Client: What chemical problem does this site pose?

Consultant: The target, a secretion system C-terminal sorting domain-containing protein from Croceibacter, presents strands with exposed aromatic and aliphatic side chains among charged and polar ones. A binder has to cover greasy surface while satisfying the polar groups beside it.

Client: The target sequence is: MKKYLLILLVFAAFQISAQTTYTIQWNTSVGDNASLTVELGDTVEWDWNGGFHDVVSDAGSQQSFQSQQTSDSDFVFSVLFDELGTNDYRCTIHPSSMNGTITVVETLSTQDKFRLNLNSYPNPVQDELTITSLLKISKIEVFSMLGKKVLTTQAGSVNMTNIKMGGLQNGLYFVNVTSESGETSVLRVMKK

The starting minibinder, our first working design, is: MMQQREAEGLWLLWLEDDGKWYLFVIYSTDPEEQNVDADVLEFDTEEELNEYIEEVIEERRRQQ

Predicted structure:
Amino acid sequence: MKKYLLILLVFAAFQISAQTTYTIQWNTSVGDNASLTVELGDTVEWDWNGGFHDVVSDAGSQQSFQSQQTSDSDFVFSVLFDELGTNDYRCTIHPSSMNGTITVVETLSTQDKFRLNLNSYPNPVQDELTITSLLKISKIEVFSMLGKKVLTTQAGSVNMTNIKMGGLQNGLYFVNVTSESGETSVLRVMKK
Amino acid sequence: MMQQREAEGLWLLWLEDDGKWYLFVIYSTDPEEQNVDADVLEFDTEEELNEYIEEVIEERRRQQ
Repeated sequence: MKKYLLILLVFAAFQISAQTTYTIQWNTSVGDNASLTVELGDTVEWDWNGGFHDVVSDAGSQQSFQSQQTSDSDFVFSVLFDELGTNDYRCTIHPSSMNGTITVVETLSTQDKFRLNLNSYPNPVQDELTITSLLKISKIEVFSMLGKKVLTTQAGSVNMTNIKMGGLQNGLYFVNVTSESGETSVLRVMKK
Repeated sequence: MMQQREAEGLWLLWLEDDGKWYLFVIYSTDPEEQNVDADVLEFDTEEELNEYIEEVIEERRRQQ
């Protein structure tokens, strides 16, 4: 009994979680990229890259946060999330196109961190697909529903990359993304 | 030519490209979900892929 209690106390003292900072490119094209699932103690930063905006939590959000309103493209608004639960939020100037949810959970597996924080836009895509990821990307494979792997790209250890889709036939594609640590996740993308 | 099979609540899609066999094991049916709940596996032969498919289906049956 006392021996196991001492061991538990030692392990508790070493439970220092590493903080992760997520970045959202905040503009009217943000789409699904405005929503993230993060661990308790993580930080989310909204990085303006054009237009007049704010970031304001909705009334039902677990945490209350509100940025200044600005069009300064160098502006960054940061929120540390230290309460479990959901945080709906929006730009009050563009509420229809600029809204999302930050979900805070106790822990995430590395696979869940990858899958839940992997995004691509635009969807549908015409020329260029942008993929954003919490984990560093090593490889991207694009498969057509006609049963071909139409593209393979080795990414150079990046959190954001572009895929040229302009030469592909219109239709549905599966995009398999592999992280540097070997996690894989699949995105469904419509080419138009 | 992507081949497909539905079994035990799974969508199984597979193809051959340049001597390699690829299998998608899809767990989610929501067509609006951009992030597909799926595994992608590579096999050197069609026989290995087919054996894996039967194993996945059998494992799913044991869980239900």

Consultant: Every structure and outcome discussed here is a model's prediction, untested by experiment.

Client: Would changing binder Phe24 to Lys be a step backward?

Consultant: Yes, predicted binding worsens greatly. Phe24, on the binder's third strand, rests against target Phe143, Phe174 and Val186, and with Lys no reliable binding mode emerges. Losing the ring and bringing a charge into that hydrophobic patch probably both cost something.

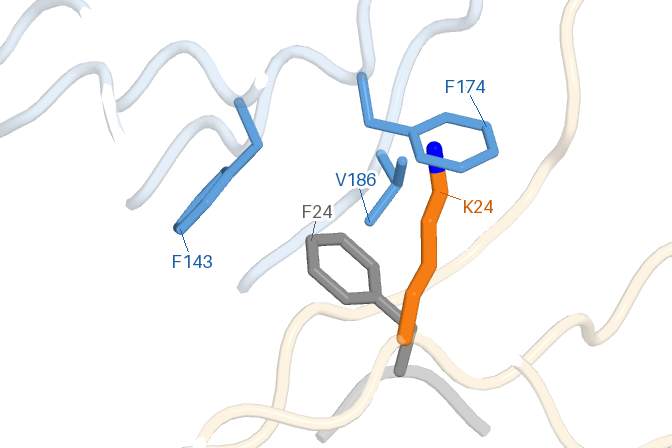
Phe24 to Lys is overlaid on the earlier pose beside target Phe143, Phe174 and Val186, with the old side chain gray, the new one orange and target residues blue. Only one of the repeated predictions is pictured each time, with dashes for its possible hydrogen bonds; the text follows the consensus of the predictions, so the two can differ.

Client: Would Glu16 to Asp, Phe24 to Met, Ile26 to Val and Val36 to His together strengthen the binder's grip?

Consultant: No, the predicted grip is far weaker, and the binder's placement is uncertain. Glu16 only grazes target Gly147, but Phe24, Ile26 and Val36 all meet target Phe174, and Val36, in a loop, also makes a backbone hydrogen bond with target Val186. Disturbing that hydrophobic cover is a plausible cause, though no single change can be blamed.

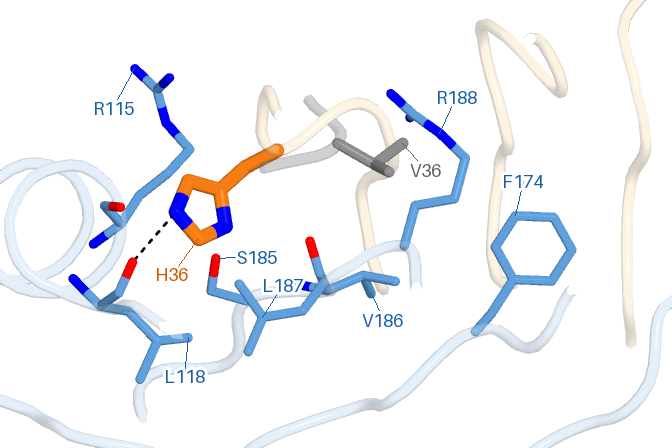
Val36 to His is shown with target Phe174, Val186, Leu187 and Arg188.

Client: Is the Ala38 to Ile variant better, worse or a tie?

Consultant: Much worse, by prediction. Ala38, on the binder's fourth strand, just brushes target Val186, and the Ile variant has no dependable pose. A light contact need not mean spare room: the branched side chain may be too bulky here.

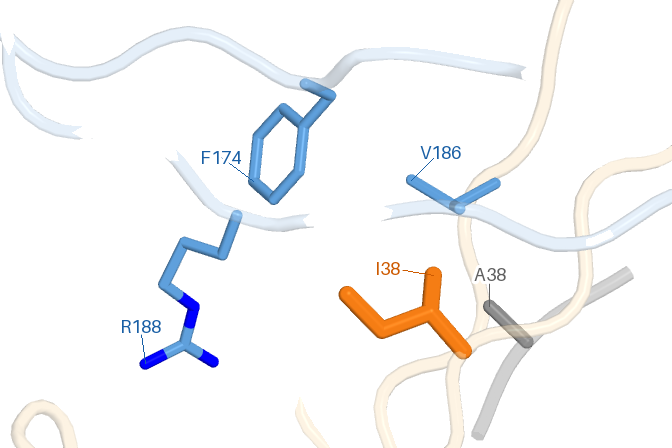
Ala38 to Ile is shown with target Phe174, Val186 and Arg188.

Client: Does combining Leu15 to Tyr, Phe24 to Trp, Glu33 to Asp and Gln34 to Asp weaken or strengthen the association?

Consultant: It weakens it sharply in the model, leaving no convincing complex. Leu15, on the second strand, lies against target Phe143 and Gly147. In the loop, Glu33 and Gln34 hydrogen-bond to target Arg188 through their backbones, and Gln34 also bonds to target Ser120. Larger rings at 15 and 24 may crowd the patch, or the shorter Asp34 may miss Ser120.

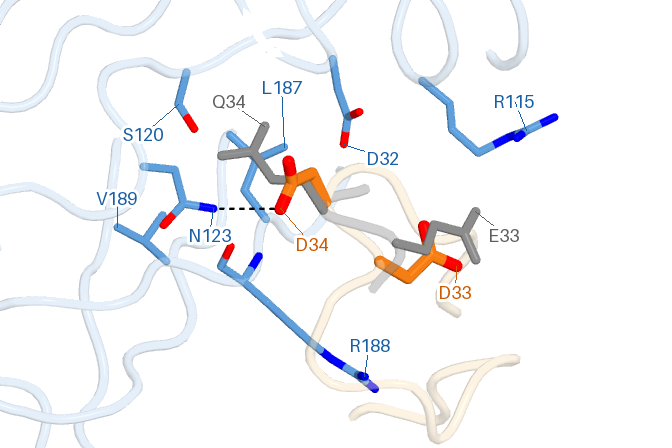
Gln34 to Asp and Glu33 to Asp are shown with target Ser120, Asn123, Leu187 and Arg188.

Client: How does a variant with Glu16 to Asn, Asp17 to His, Pro31 to Phe and Val36 to Ile stack up against the working design?

Consultant: Behind it on predicted binding. Asn16 still skims target Gly147. His17 and Phe31 turn glancing contacts into packing on target Lys149 and Arg188 respectively, and Phe31 adds a backbone hydrogen bond to Arg188. Ile36 retains target Phe174 and Val186 but loses its packing on Arg188. These contacts do not clearly explain the decline.

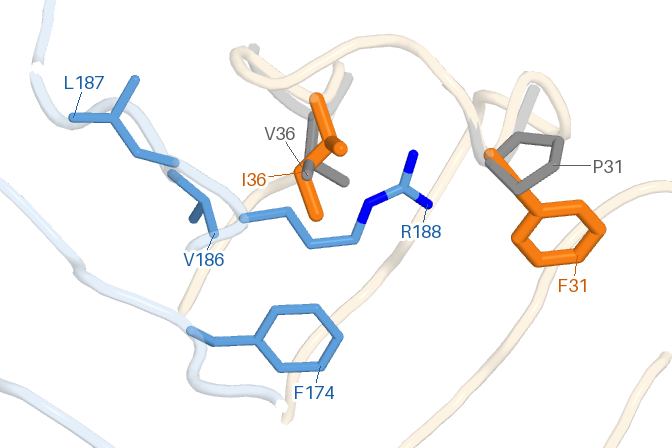
Val36 to Ile and Pro31 to Phe are shown with target Phe174, Val186 and Arg188.

Client: Would Met2 to Leu, Leu15 to Tyr, Glu33 to Asp and Gln34 to Leu set the binder back?

Consultant: Yes, a long way in the prediction, with no trustworthy pose left. Met2, near the binder's N-terminus, touches target Met145 and Gly147. Leu34 has no polar side chain to offer target Ser120, but Tyr15 and Asp33 both recur from an earlier losing variant, so the cause stays open.

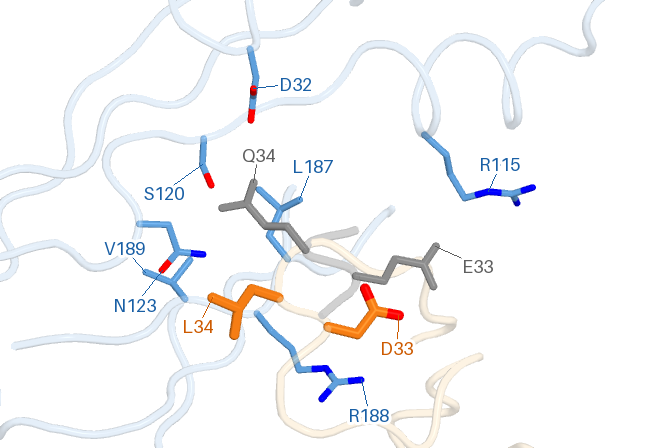
Gln34 to Leu and Glu33 to Asp are shown with target Ser120, Asn123, Leu187 and Arg188.

Client: Would Val40 to Phe tighten the binder's hold?

Consultant: Yes, it strengthens predicted binding. Val40, on the fourth strand, reaches only target Asn176, while Phe keeps that contact and extends to target Phe143. The ring probably covers more of the aromatic patch. Elsewhere, binder Trp11 settles on target Phe174, Leu15 meets target Lys148, and Met2 gains a backbone hydrogen bond with target Met145. Phe40 joins the working design.

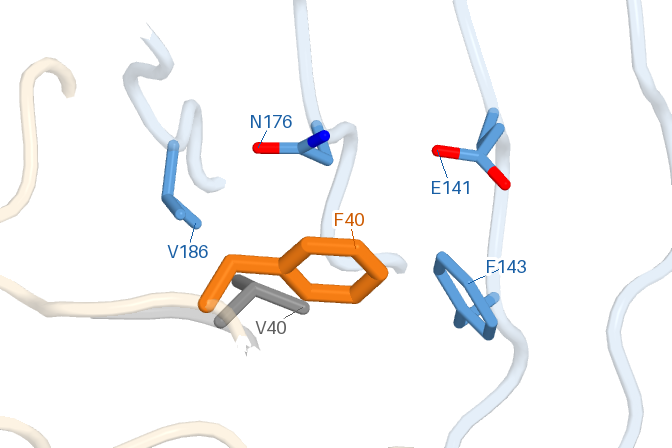
Val40 to Phe is shown with target Glu141, Phe143, Asn176 and Val186.

Client: Better, worse or a tie for Trp11 to Gln, Glu32 to Thr, Val36 to Pro and Glu51 to Ala?

Consultant: Better, as modelled, and all four enter the working design. On the second strand, Gln11 trades Trp's packing on target Phe174 for a hydrogen bond to target Arg188. Pro36, which has no backbone NH, gives up the bond to target Val186 and makes only light contact. Thr32 loses a faint touch on Arg188, and position 51, in the helix, stays clear of the target. Binder Asn35 gains a hydrogen bond to target Ser185, while Pro31 loses a backbone one to Arg188. The new polar contacts or a stiffer loop may help, but the credit cannot be divided.

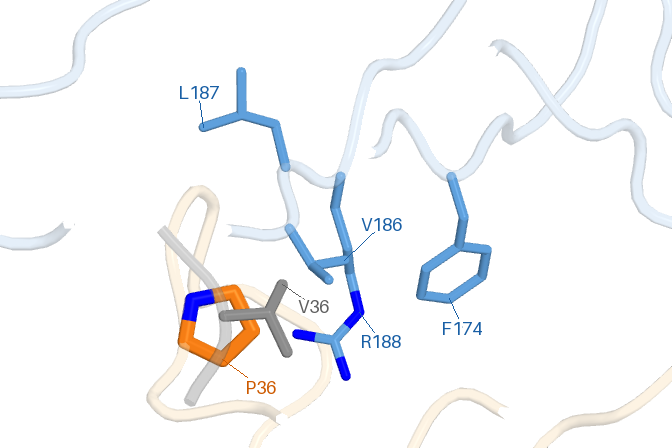
Val36 to Pro is shown with target Phe174, Val186, Leu187 and Arg188.

Client: Do Gln11 to Trp, Leu15 to Tyr, Asp17 to Glu and Pro36 to Val weaken or strengthen the association?

Consultant: They weaken it greatly in the prediction, and the binder finds no settled position. Trp11 removes the Gln side chain that bonds to target Arg188, though Trp11 and Val36 both belonged to a well-docked design earlier. Asp17 only skirts target Lys148 and Lys149. Suspicion falls again on Tyr15, perhaps too large beside target Phe143 and Gly147, but it is never tried alone.

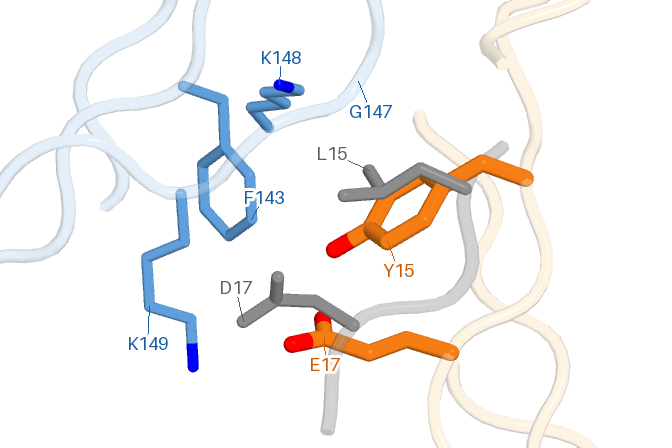
Leu15 to Tyr and Asp17 to Glu are shown with target Phe143, Gly147, Lys148 and Lys149.

Client: Where does Tyr52 to Lys stand against the working design?

Consultant: Roughly level in predicted binding. This helix position makes no lasting contact with the target as either residue, which probably explains the tie. A salt bridge appears between binder Asp17 and target Lys148 without a clear benefit, and Tyr52 stays.

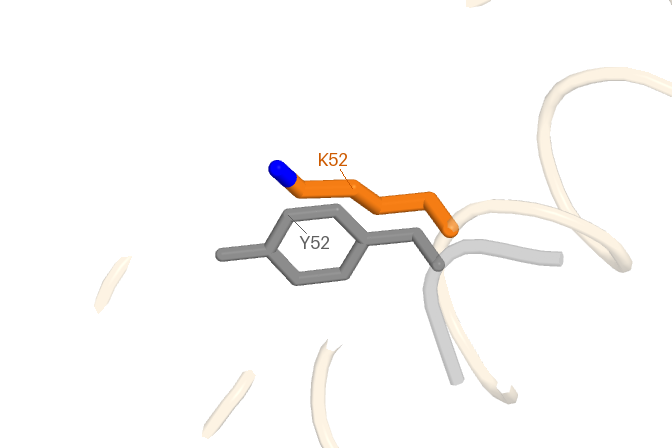
Tyr52 to Lys is shown with no target residue close enough to draw.

Client: Would Leu13 to Ile, Asp30 to Ser, Asn35 to Asp and Asp37 to Glu be a step backward?

Consultant: Yes, a large predicted one, with no credible docking. Leu13, on the second strand, leans on target Phe174. In the loop, Asp30's backbone bonds to target Arg188, Asp37 lies against target Arg115, and Asn35 hydrogen-bonds to target Ser185 and the backbones of Arg115 and Leu118. Asp cannot donate hydrogen bonds as Asn's amide does, so even this same-sized swap could matter, although the other changes may contribute.

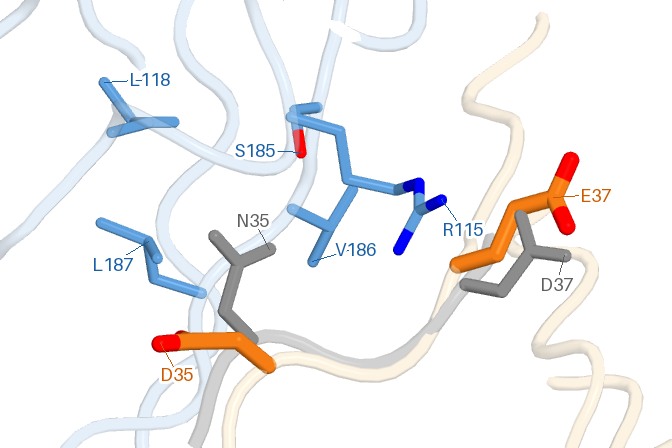
Asn35 to Asp and Asp37 to Glu are shown with target Arg115, Leu118, Ser185 and Leu187.

Client: Would Met1 to Ile, Tyr22 to Phe, Asp37 to Tyr and Phe40 to Val improve the grip?

Consultant: No, the computed grip is far weaker. Ile1 keeps the backbone bond to target Leu146, and Tyr37 still meets target Arg115. On the third strand, Phe22 touches target Phe143 and Lys149 but lacks the hydroxyl to hydrogen-bond with that lysine. Val40 no longer reaches Phe143, undoing an earlier gain. Binder Gln34 and Asn35 also lose their bonds to the target's Ser120 backbone and Ser185, respectively. The returning salt bridge from binder Asp17 to target Lys148 apparently cannot compensate.

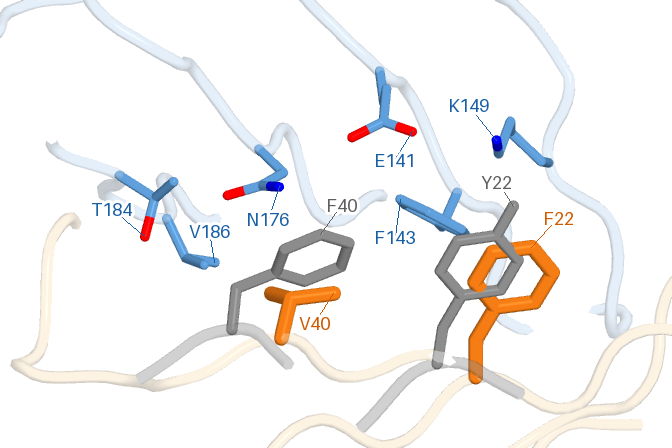
Phe40 to Val and Tyr22 to Phe are shown with target Phe143, Lys149 and Asn176.

Client: Would you tag Gln3 to Asn better, worse or a tie?

Consultant: A predicted tie. Neither amide at this first-strand position engages the target steadily, so shortening it probably matters little. Gln3 remains.

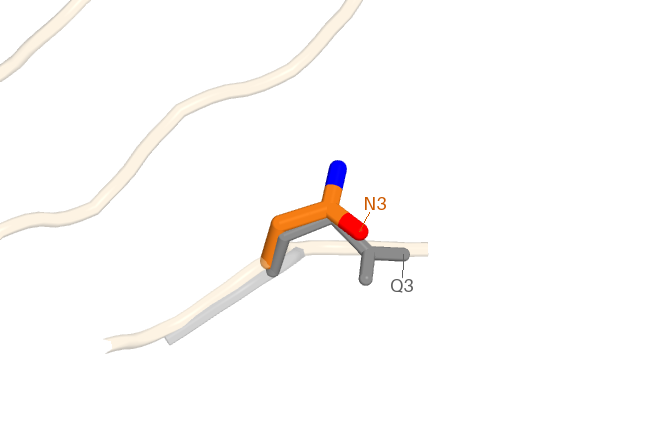
Gln3 to Asn is shown with no target residue near enough to appear.

Client: Is the association weaker or stronger with Leu13 to Arg, Asp17 to Glu, Asp37 to Val and Phe40 to Leu?

Consultant: Far weaker, the model suggests, and it cannot place the binder with confidence. Arg13 puts a charge where Leu meets target Phe174, Val37 removes the acid beside target Arg115, and Leu40 drops the ring that reaches target Phe143. Any of these could hurt, while Glu17 alters only a marginal contact.

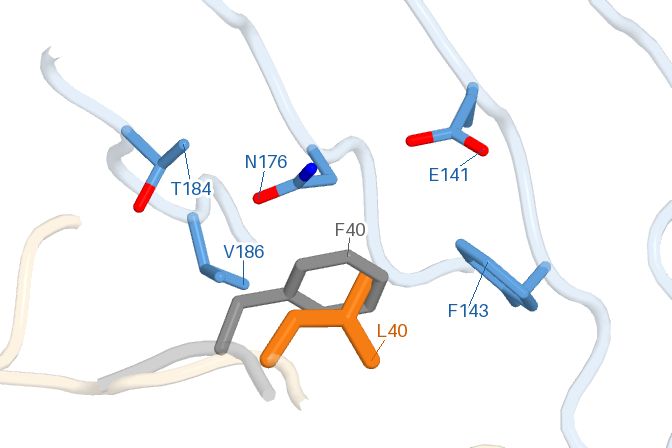
Phe40 to Leu is shown with target Glu141, Phe143 and Asn176.

Client: How do Gln34 to His, Asn35 to Trp, Pro36 to Arg and Glu42 to Gln compare with the working design?

Consultant: Far behind on predicted binding, with no reliable pose. Gln42 removes a fourth-strand negative charge close to target Glu141, which ought to help. But rings replace the amides that bond around target Ser120 and Ser185, and Arg36 brings positive charge near target Arg115 and Arg188. Disruption of the loop may outweigh any relief.

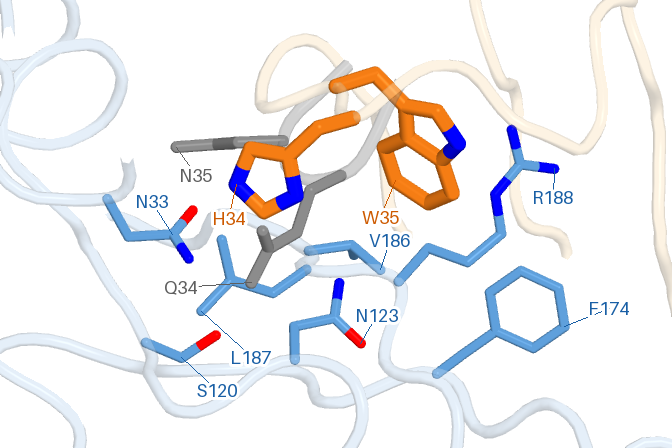
Asn35 to Trp and Gln34 to His are shown with target Ser120, Asn123, Leu187 and Arg188.

Client: Which design is best overall?

Consultant: The one carrying Val40 to Phe plus Trp11 to Gln, Glu32 to Thr, Val36 to Pro and Glu51 to Ala. It is predicted to bind far better than the start, with a confidently modelled interface.

Its sequence is: MMQQREAEGLQLLWLEDDGKWYLFVIYSTDPTEQNPDADFLEFDTEEELNAYIEEVIEERRRQQ

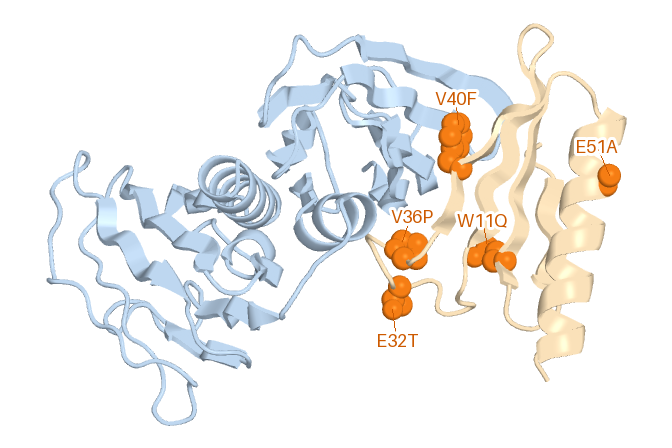
The final complex shows the target in pale blue and the binder in pale orange, with side chains that differ from the start as orange spheres.

Client: So what does this target want from a binder?

Consultant: The predictions favor hydrophobic cover over target Phe143, Phe174 and Val186, supplied by binder Leu13, Leu15, Tyr22, Phe24, Ile26 and Phe40. Single changes support Phe at 24 and 40 and a small side chain at 38. Around that patch, grouped changes more tentatively favor Tyr22's hydroxyl for target Lys149, Gln11 for target Arg188, Pro36 in the loop, and the amides of Gln34 and Asn35 for target Ser120, Ser185 and nearby backbone. The binder's backbone at 30, 33 and 34 also holds Arg188.

The predictions argue against charge at binder position 24, bulk at 38 and, less certainly, Tyr at 15 or replacing the loop amides. The changes tried at 3 and 52, away from the interface, offer no predicted gain.